Researcher: The target is a bacterial acyl carrier protein, with the sequence MTVLNETTIRSALRAFIMESFLFGNTEQAFDDSDSFMENGIVDSTGILELISFIEEQYNIQIDDEELIPENLDSINNLVSFIARKTAKMG

The starting design is an 88-residue minibinder: PSEEEVREKMYEIKDKIEKVLIENGLPTKEFEEAFSGVFENDEAFEKTLDVIKELADKVGDNKKVKRELIVLAWALSSIYNMLKRLQQ

Backbone model:
Amino acid sequence: MTVLNETTIRSALRAFIMESFLFGNTEQAFDDSDSFMENGIVDSTGILELISFIEEQYNIQIDDEELIPENLDSINNLVSFIARKTAKMG
Amino acid sequence: PSEEEVREKMYEIKDKIEKVLIENGLPTKEFEEAFSGVFENDEAFEKTLDVIKELADKVGDNKKVKRELIVLAWALSSIYNMLKRLQQ
């Protein structure tokens, strides 16, 4: 059982977003609180890719009812959501 | 972003929704009719979201398509809210 702390989750999410949607452009700054959709950081297709990455990386299932911006539309939302889903597994 | 840029994003999302509907044999007419008024009144936008939800419910056993429609509705709502803020 690997410890799933917020710093590790945050780093993995940022790396995935940087490589998959920002093409490694480290000069494109965005805050952990920035909305993915409104700021054009991740579009709808990218959200679906993020969901797949998260389900596989953290071995969780995201329910259809959980596909809401409050869970998924920023780094902070994702970190909090993943923490809640993985805590329920333990 | 400018109002024109935000309107363009809404049309991009509309096109993605239509593509998903067509590829999965779902009707597009009610969605297109509701969306046609979206820049003129909030009632047309709310109807547009309702139509997408109804269509997503019809696809219940194809989870990939249902998720696509749910996320696209979320995307449309986010961009619409941006548009409304720019117009205030």
């Amino acid at each position: 059982m690997t410890v799933l702390n917020e710093t590790t989750i945050r780093s993995a999410l940022r790396a995935f977003i940087m490589e998959s949607f920002l093409f490694g452009n480290t000069e494109q700054a965005f805050d952990d609180s920035d909305s993915f959709m409104e700021n054009g950081i991740v579009d709808s297709t990218g959200i679906l890719e993020l969901i797949s990455f998260i389900e596989e990386q953290y071995n969780i299932q995201i329910d259809d009812e959980e596909l809401i911006p409050e869970n998924l539309d920023s780094i902070n939302n994702l970190v909090s959501f993943i923490a809640r889903k993985t805590a329920k597994m333990g | 972003p400018s109002e024109e840029e935000v309107r363009e994003k809404m049309y991009e999302i509309k096109d993605k929704i239509e593509k998903v509907l067509i590829e999965n044999g779902l009707p597009t007419k009610e969605f297109e009719e509701a969306f046609s008024g979206v820049f003129e009144n909030d009632e047309a936008f709310e109807k547009t979201l309702d139509v997408i939800k109804e269509l997503a419910d019809k696809v219940g056993d194809n989870k990939k398509v249902k998720r696509e429609l749910i996320v696209l509705a979320w995307a449309l709502s986010s961009i619409y809210n941006m548009l409304k803020r720019l117009q205030q």

Modeller: Every structure and outcome here is a computed prediction, not an assay result.

Researcher: The first round puts W74R and I79F into the binder's fourth helix. What happens?

Modeller: Predicted affinity decreases sharply. Binder W74 lies against target M37, I47, P69, L72 and D73, while binder I79 only grazes M37. The variant cannot be placed reliably on the target. Arginine probably suits that mostly nonpolar patch poorly, though either substitution could be responsible.

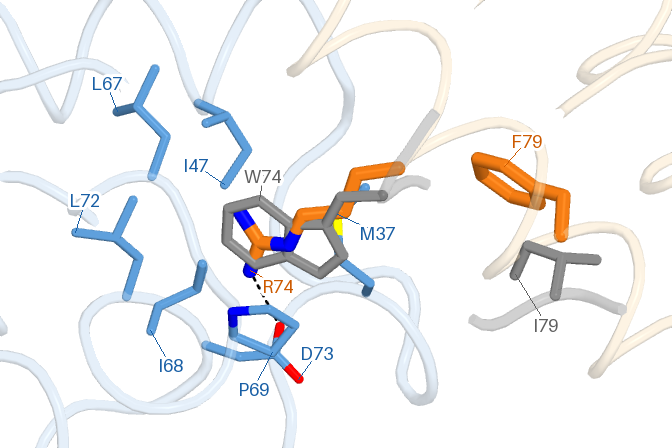
W74R and I79F near target M37, I47, P69 and L72, with old side chains gray, new ones orange and target residues blue. In every panel, a dashed line is a polar contact in that particular model; a bond that most other predictions lack is treated as absent in the text.

Researcher: What about K16F, in the first helix, with R85Q in the fourth?

Modeller: The design ranks far lower than the reference, still the starting design. Binder K16 sits just within reach of target D43, S44 and T45, and R85 forms a salt bridge with target E38. Neither replacement keeps a lasting contact, plausibly because both give up a positive charge near an acidic residue.

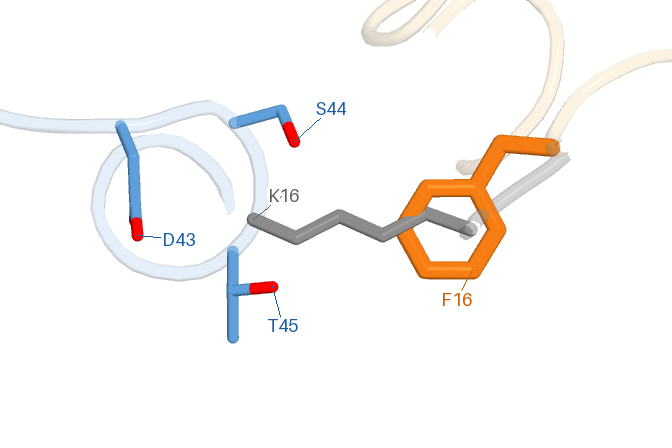
K16F beside target D43, S44 and T45.

Researcher: And R67E with I79V, both in the fourth helix?

Modeller: Computed binding goes down. Binder R67 forms salt bridges with target E55 and D64 and hydrogen-bonds to the backbone of target I62. Glutamate still touches target L67 but brings a like charge near E55, which pairs with binder K63 instead. Binder V79 falls short of target M37. Charge repulsion is a likely contributor.

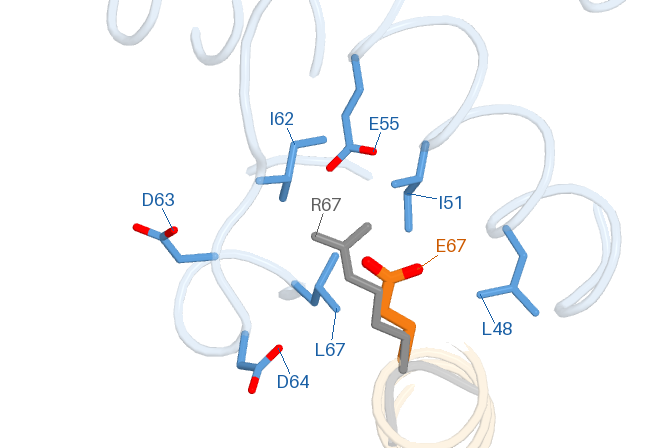
R67E among target E55, I62, D64 and L67.

Researcher: How do E68D and A75M fare on that helix?

Modeller: The pair is predicted to be harmful. Binder residue 68 stays against target L48, and M75 extends alanine's contact with target M37 to S44 and I47. However, binder V71 loses those same residues, R67 loses its backbone hydrogen bond, and E12 gains hydrogen bonds to S44 while approaching the like-charged target D43. Methionine may be crowding its neighbours.

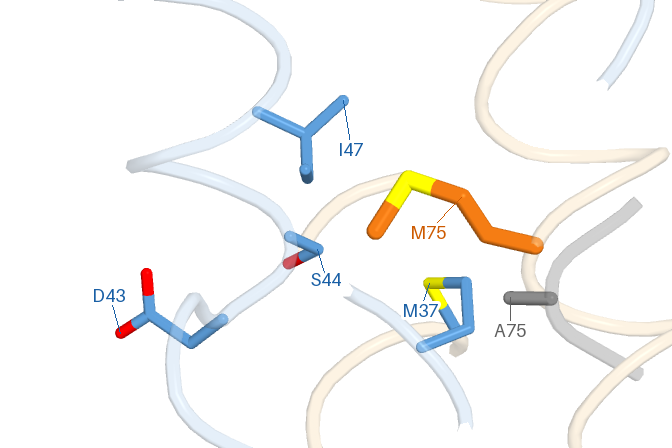
A75M near target M37, D43, S44 and I47.

Researcher: Next come two tyrosines, R67Y and V71Y.

Modeller: Predicted affinity decreases greatly. Binder V71 normally nestles against target S44, I47 and L48, a turn along from R67 and its salt bridges. No dependable complex emerges with the tyrosines, so lost charge and added bulk are both only suspects.

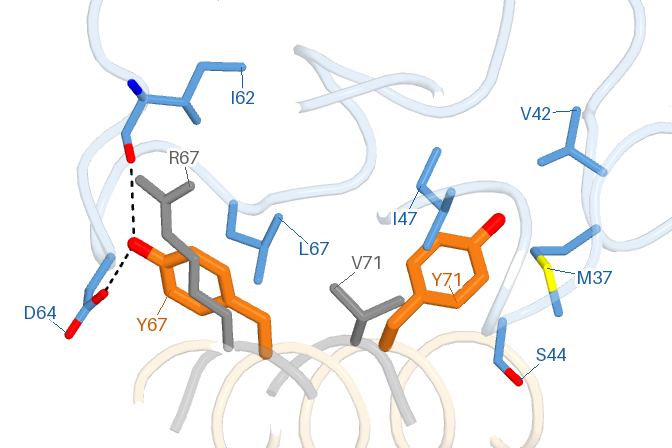
V71Y and R67Y with target S44, I47, D64 and L67.

Researcher: What do E68Q and M82E do?

Modeller: Together they rank lower. Binder residue 68 loosens its contact with target L48, and residue 82, near the end of the fourth helix, draws back from target E38. Replacing methionine with an acid beside another acid looks unfavorable, but the two effects are not separated.

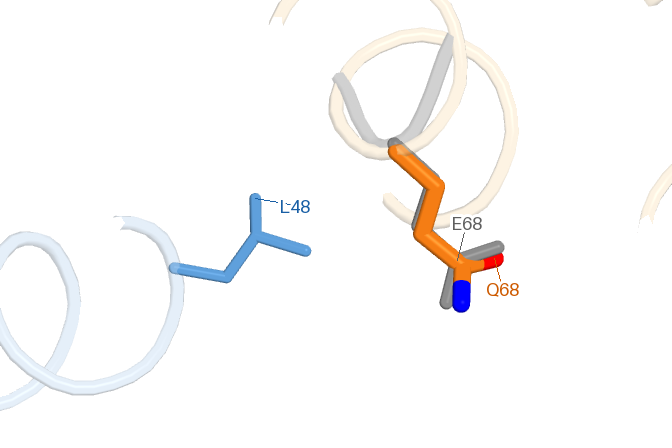
E68Q beside target L48.

Researcher: Suppose the binder takes W74N and R85H.

Modeller: Computed binding goes down steeply. Binder N74 hydrogen-bonds to the backbone of target L67 but gives up tryptophan's broad contact, and H85 loses the salt bridge to target E38. One hydrogen bond is probably poor compensation for that much nonpolar surface and a charge pair.

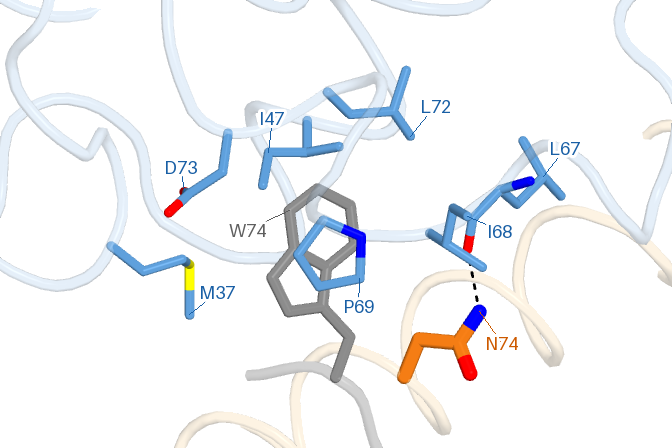
W74N with target M37, I47, L67, P69 and L72.

Researcher: And I70A with M82Y?

Modeller: This variant ranks much lower. In the reference, binder I70, in the fourth helix, rests against target D64 and L67, and M82 against target E38. The new arrangement is too uncertain to read. Alanine might leave a gap, or tyrosine might fit badly.

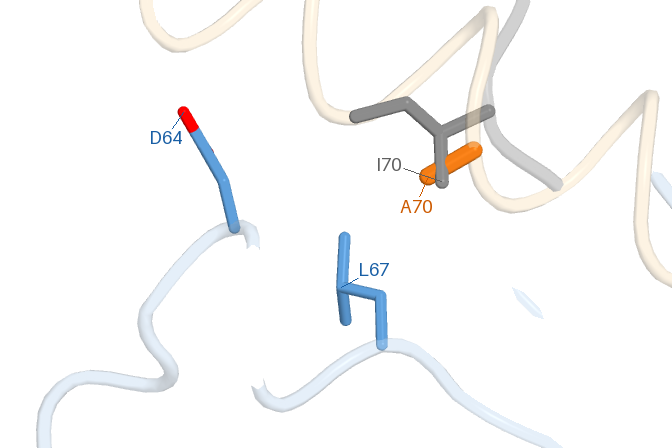
I70A beside target D64 and L67.

Researcher: What comes of binder L72E and M82L, also in the fourth helix?

Modeller: Predicted affinity increases, and this becomes the reference. The leucine at 72 only brushes target S44, whereas glutamate hydrogen-bonds to it. Binder L82 keeps the contact with target E38. Binder K16 also gains a hydrogen bond to S44, and I79 settles against target M37. A polar partner seems to suit the serine's hydroxyl, although the credit belongs to the pair.

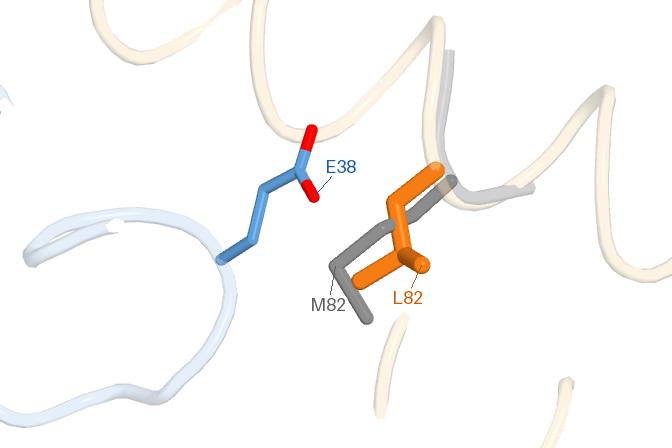
M82L beside target E38.

Researcher: From there, what about E68I and E72D?

Modeller: They are predicted to be harmful. Binder I68 still meets target L48, and the shorter D72 still hydrogen-bonds to target S44. Binder I79 loses target M37, but the contacts offer little else to explain the decline.

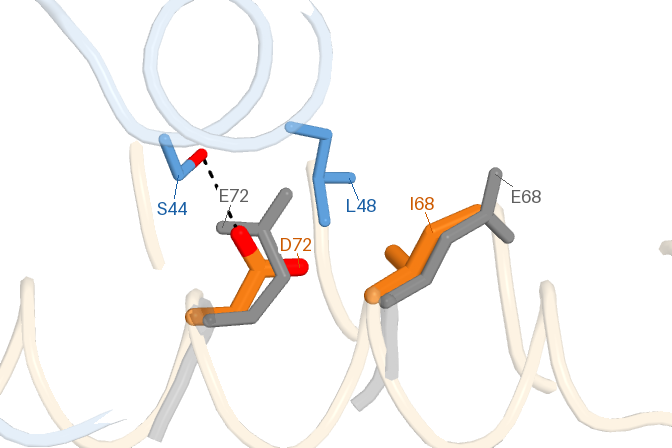
E72D and E68I with target S44 and L48.

Researcher: How does the binder respond to E68W and V71F?

Modeller: Computed binding goes down a long way. Binder W68 leaves target L48 for S44 and T45, while F71 adds target I51, L67 and L72 to valine's contacts. Meanwhile, binder K16 loses its hydrogen bond to S44, I70 loses target D64, and W74 loses target I47. The rings appear to gain contacts by displacing others.

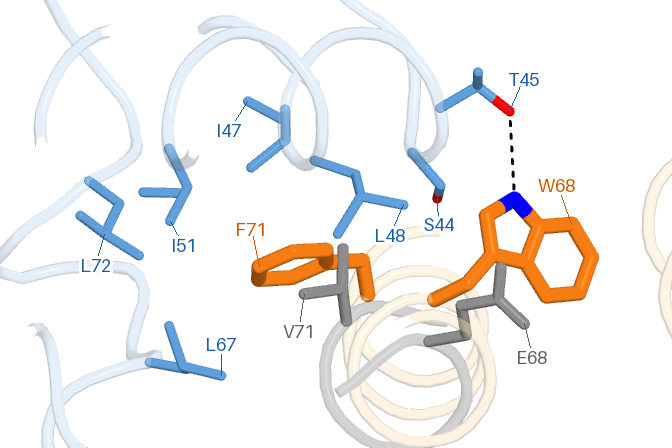
V71F and E68W with target S44, T45, I47, L48 and I51.

Researcher: The next round pairs I70R with A75Y.

Modeller: It ranks well below the reference. Binder R70 gains a salt bridge with target E65 but loses target L67, and Y75 reaches beyond target M37 to D43 and S44. The salt bridges from binder K16 to D43 and binder K66 to target D64 disappear. Here too, larger side chains may disturb established pairings.

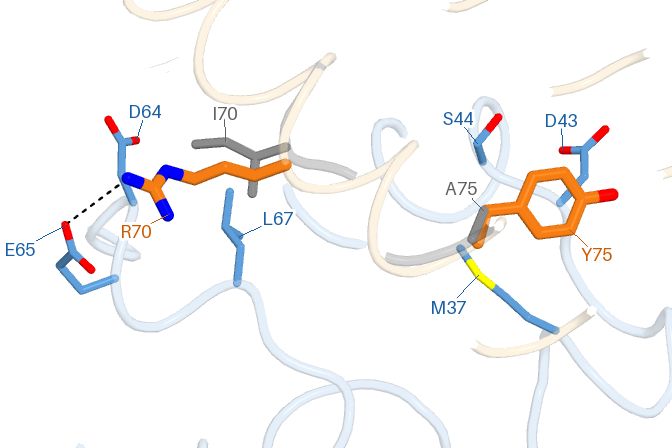
I70R and A75Y with target M37, D43, D64, E65 and L67.

Researcher: What if V71F comes with W74M?

Modeller: Predicted affinity again decreases sharply. Binder F71 reaches target I51 and L67 but leaves S44. Binder M74 keeps target M37, P69 and L72, adds I68, and loses I47 and D73. As in the earlier V71F round, binder K16 loses its hydrogen bond to S44, which casts suspicion on the phenylalanine.

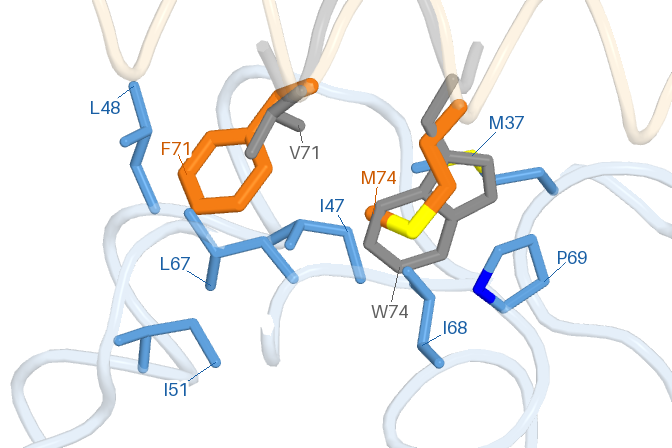
W74M and V71F with target M37, I47, L48, I51 and P69.

Researcher: And R67L alongside E68K?

Modeller: That combination is predicted to be very harmful. The leucine at binder position 67 touches target L48 and L67 but cannot reproduce arginine's salt bridge to E55 or hydrogen bond to the I62 backbone. Binder K68 hardly reaches L48. Nonpolar contact alone seems a poor replacement for those polar links.

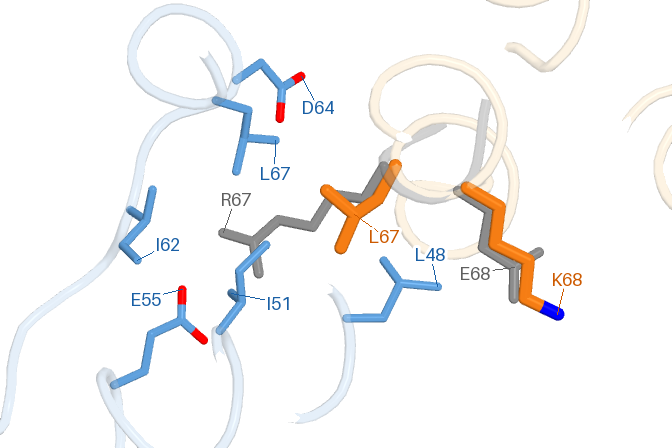
R67L and E68K with target L48, E55, I62 and L67.

Researcher: What about V65A, early in the fourth helix, with E68Q?

Modeller: The design ranks higher and becomes the reference. Binder residue 65 has no persistent target contact either way, and Q68 lies against target L48 as glutamate does, so the contacts don't explain the gain. A neutral amide may be more comfortable beside leucine. E68Q ranks lower when paired with M82E in the starting design, so its partner or background evidently matters.

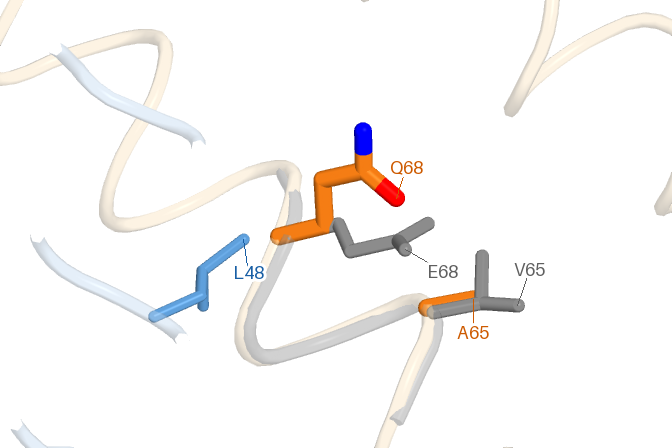
E68Q and V65A, with target L48.

Researcher: On that reference, how do W74M and I79Y fare?

Modeller: Computed binding is about unchanged, and the reference stays. Binder M74 keeps target I68, P69 and L72, trading I47 and D73 for M37. Binder Y79 still touches M37 and adds a hydrogen bond to its backbone, while binder A75 loses that residue. Methionine seems able to cover this nonpolar patch.

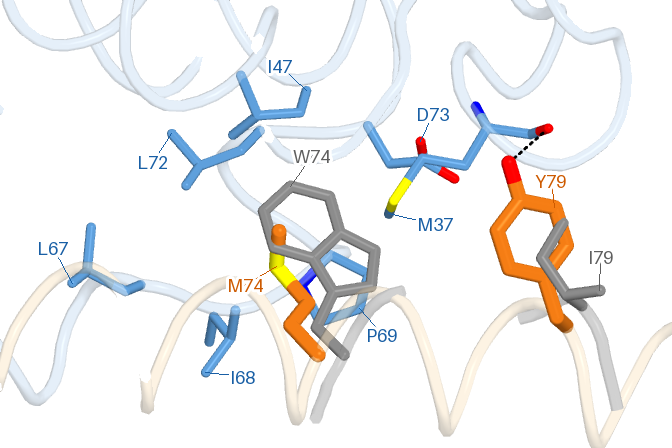
W74M and I79Y with target M37, I68, P69 and L72.

Researcher: And W74M with I17V, in the first helix?

Modeller: The pair is predicted to be harmless, with no real gain, and is not kept. Binder residue 17 stays clear of the target, M74 makes the same contacts as before, and binder R67 gains target L48 and I51. This further suggests that methionine is tolerated, and that V71F drives the loss when those two are combined.

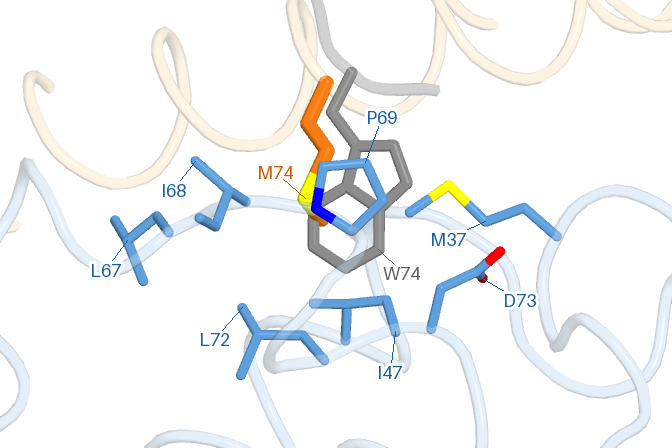
W74M with target M37, I68, P69 and L72.

Researcher: What happens with V71G and E72K?

Modeller: Computed binding goes down drastically, and the binder's position becomes uncertain. Glycine removes the side chain that meets target S44, I47 and L48, and tends to destabilize helices. Lysine reverses the charge of the binder residue that hydrogen-bonds to S44. Either could be costly.

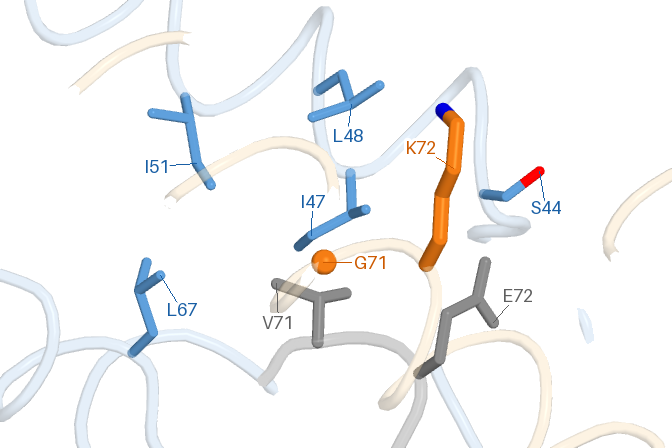
V71G and E72K with target S44, I47 and L48.

Researcher: How about W74M with S78V, a helical turn further along?

Modeller: Predicted affinity increases, making this the reference. Binder M74 again covers target M37, I68, P69 and L72. Where binder S78 touches only M37, valine also reaches target E38 and P69. Since W74M makes little difference in the two rounds with I79Y and I17V, valine's added nonpolar surface is the likelier cause, though S78V is never tried alone.

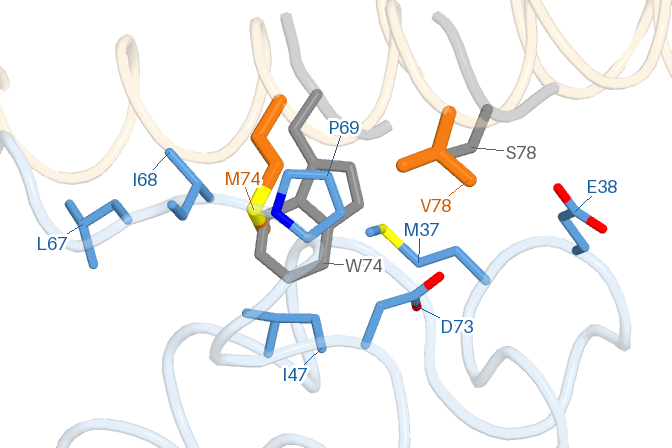
W74M and S78V with target M37, E38, I68 and P69.

Researcher: Which design is best overall?

Modeller: That one, carrying V65A, E68Q, L72E, W74M, S78V and M82L. It ranks far higher than the start, with a confidently predicted interface. Its sequence is PSEEEVREKMYEIKDKIEKVLIENGLPTKEFEEAFSGVFENDEAFEKTLDVIKELADKVGDNKKAKRQLIVEAMALSVIYNLLKRLQQ

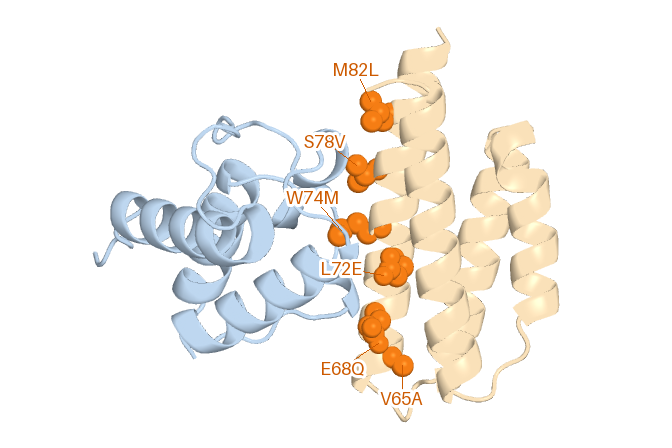
The final complex, with the target pale blue, the binder pale orange and side chains that differ from the start as orange spheres.

Researcher: So what does this target want from a binder?

Modeller: The predictions favor a helix with a nonpolar centre and polar edges. At the centre, they favor binder I70 against target D64 and L67, a compact V71 against target I47 and L48, and methionine or tryptophan at 74 over target P69 and L72. Binder V78 and I79 cover target M37, and L82 rests against target E38.

Around that, they favor positive charges facing the target's acids: binder K16 to D43, K66 to D64, R67 to E55 and R85 to E38. Binder E72 supplies a hydrogen bond to target S44, and a neutral Q68 sits beside target L48.

Because substitutions come in pairs, the warnings are inferences. The predictions disfavor rings or glycine at binder position 71, bulk at 75, polar residues at 74, acids at 67 or 82, and removal of the positive charges. Extra contacts tend not to help when they displace existing ones.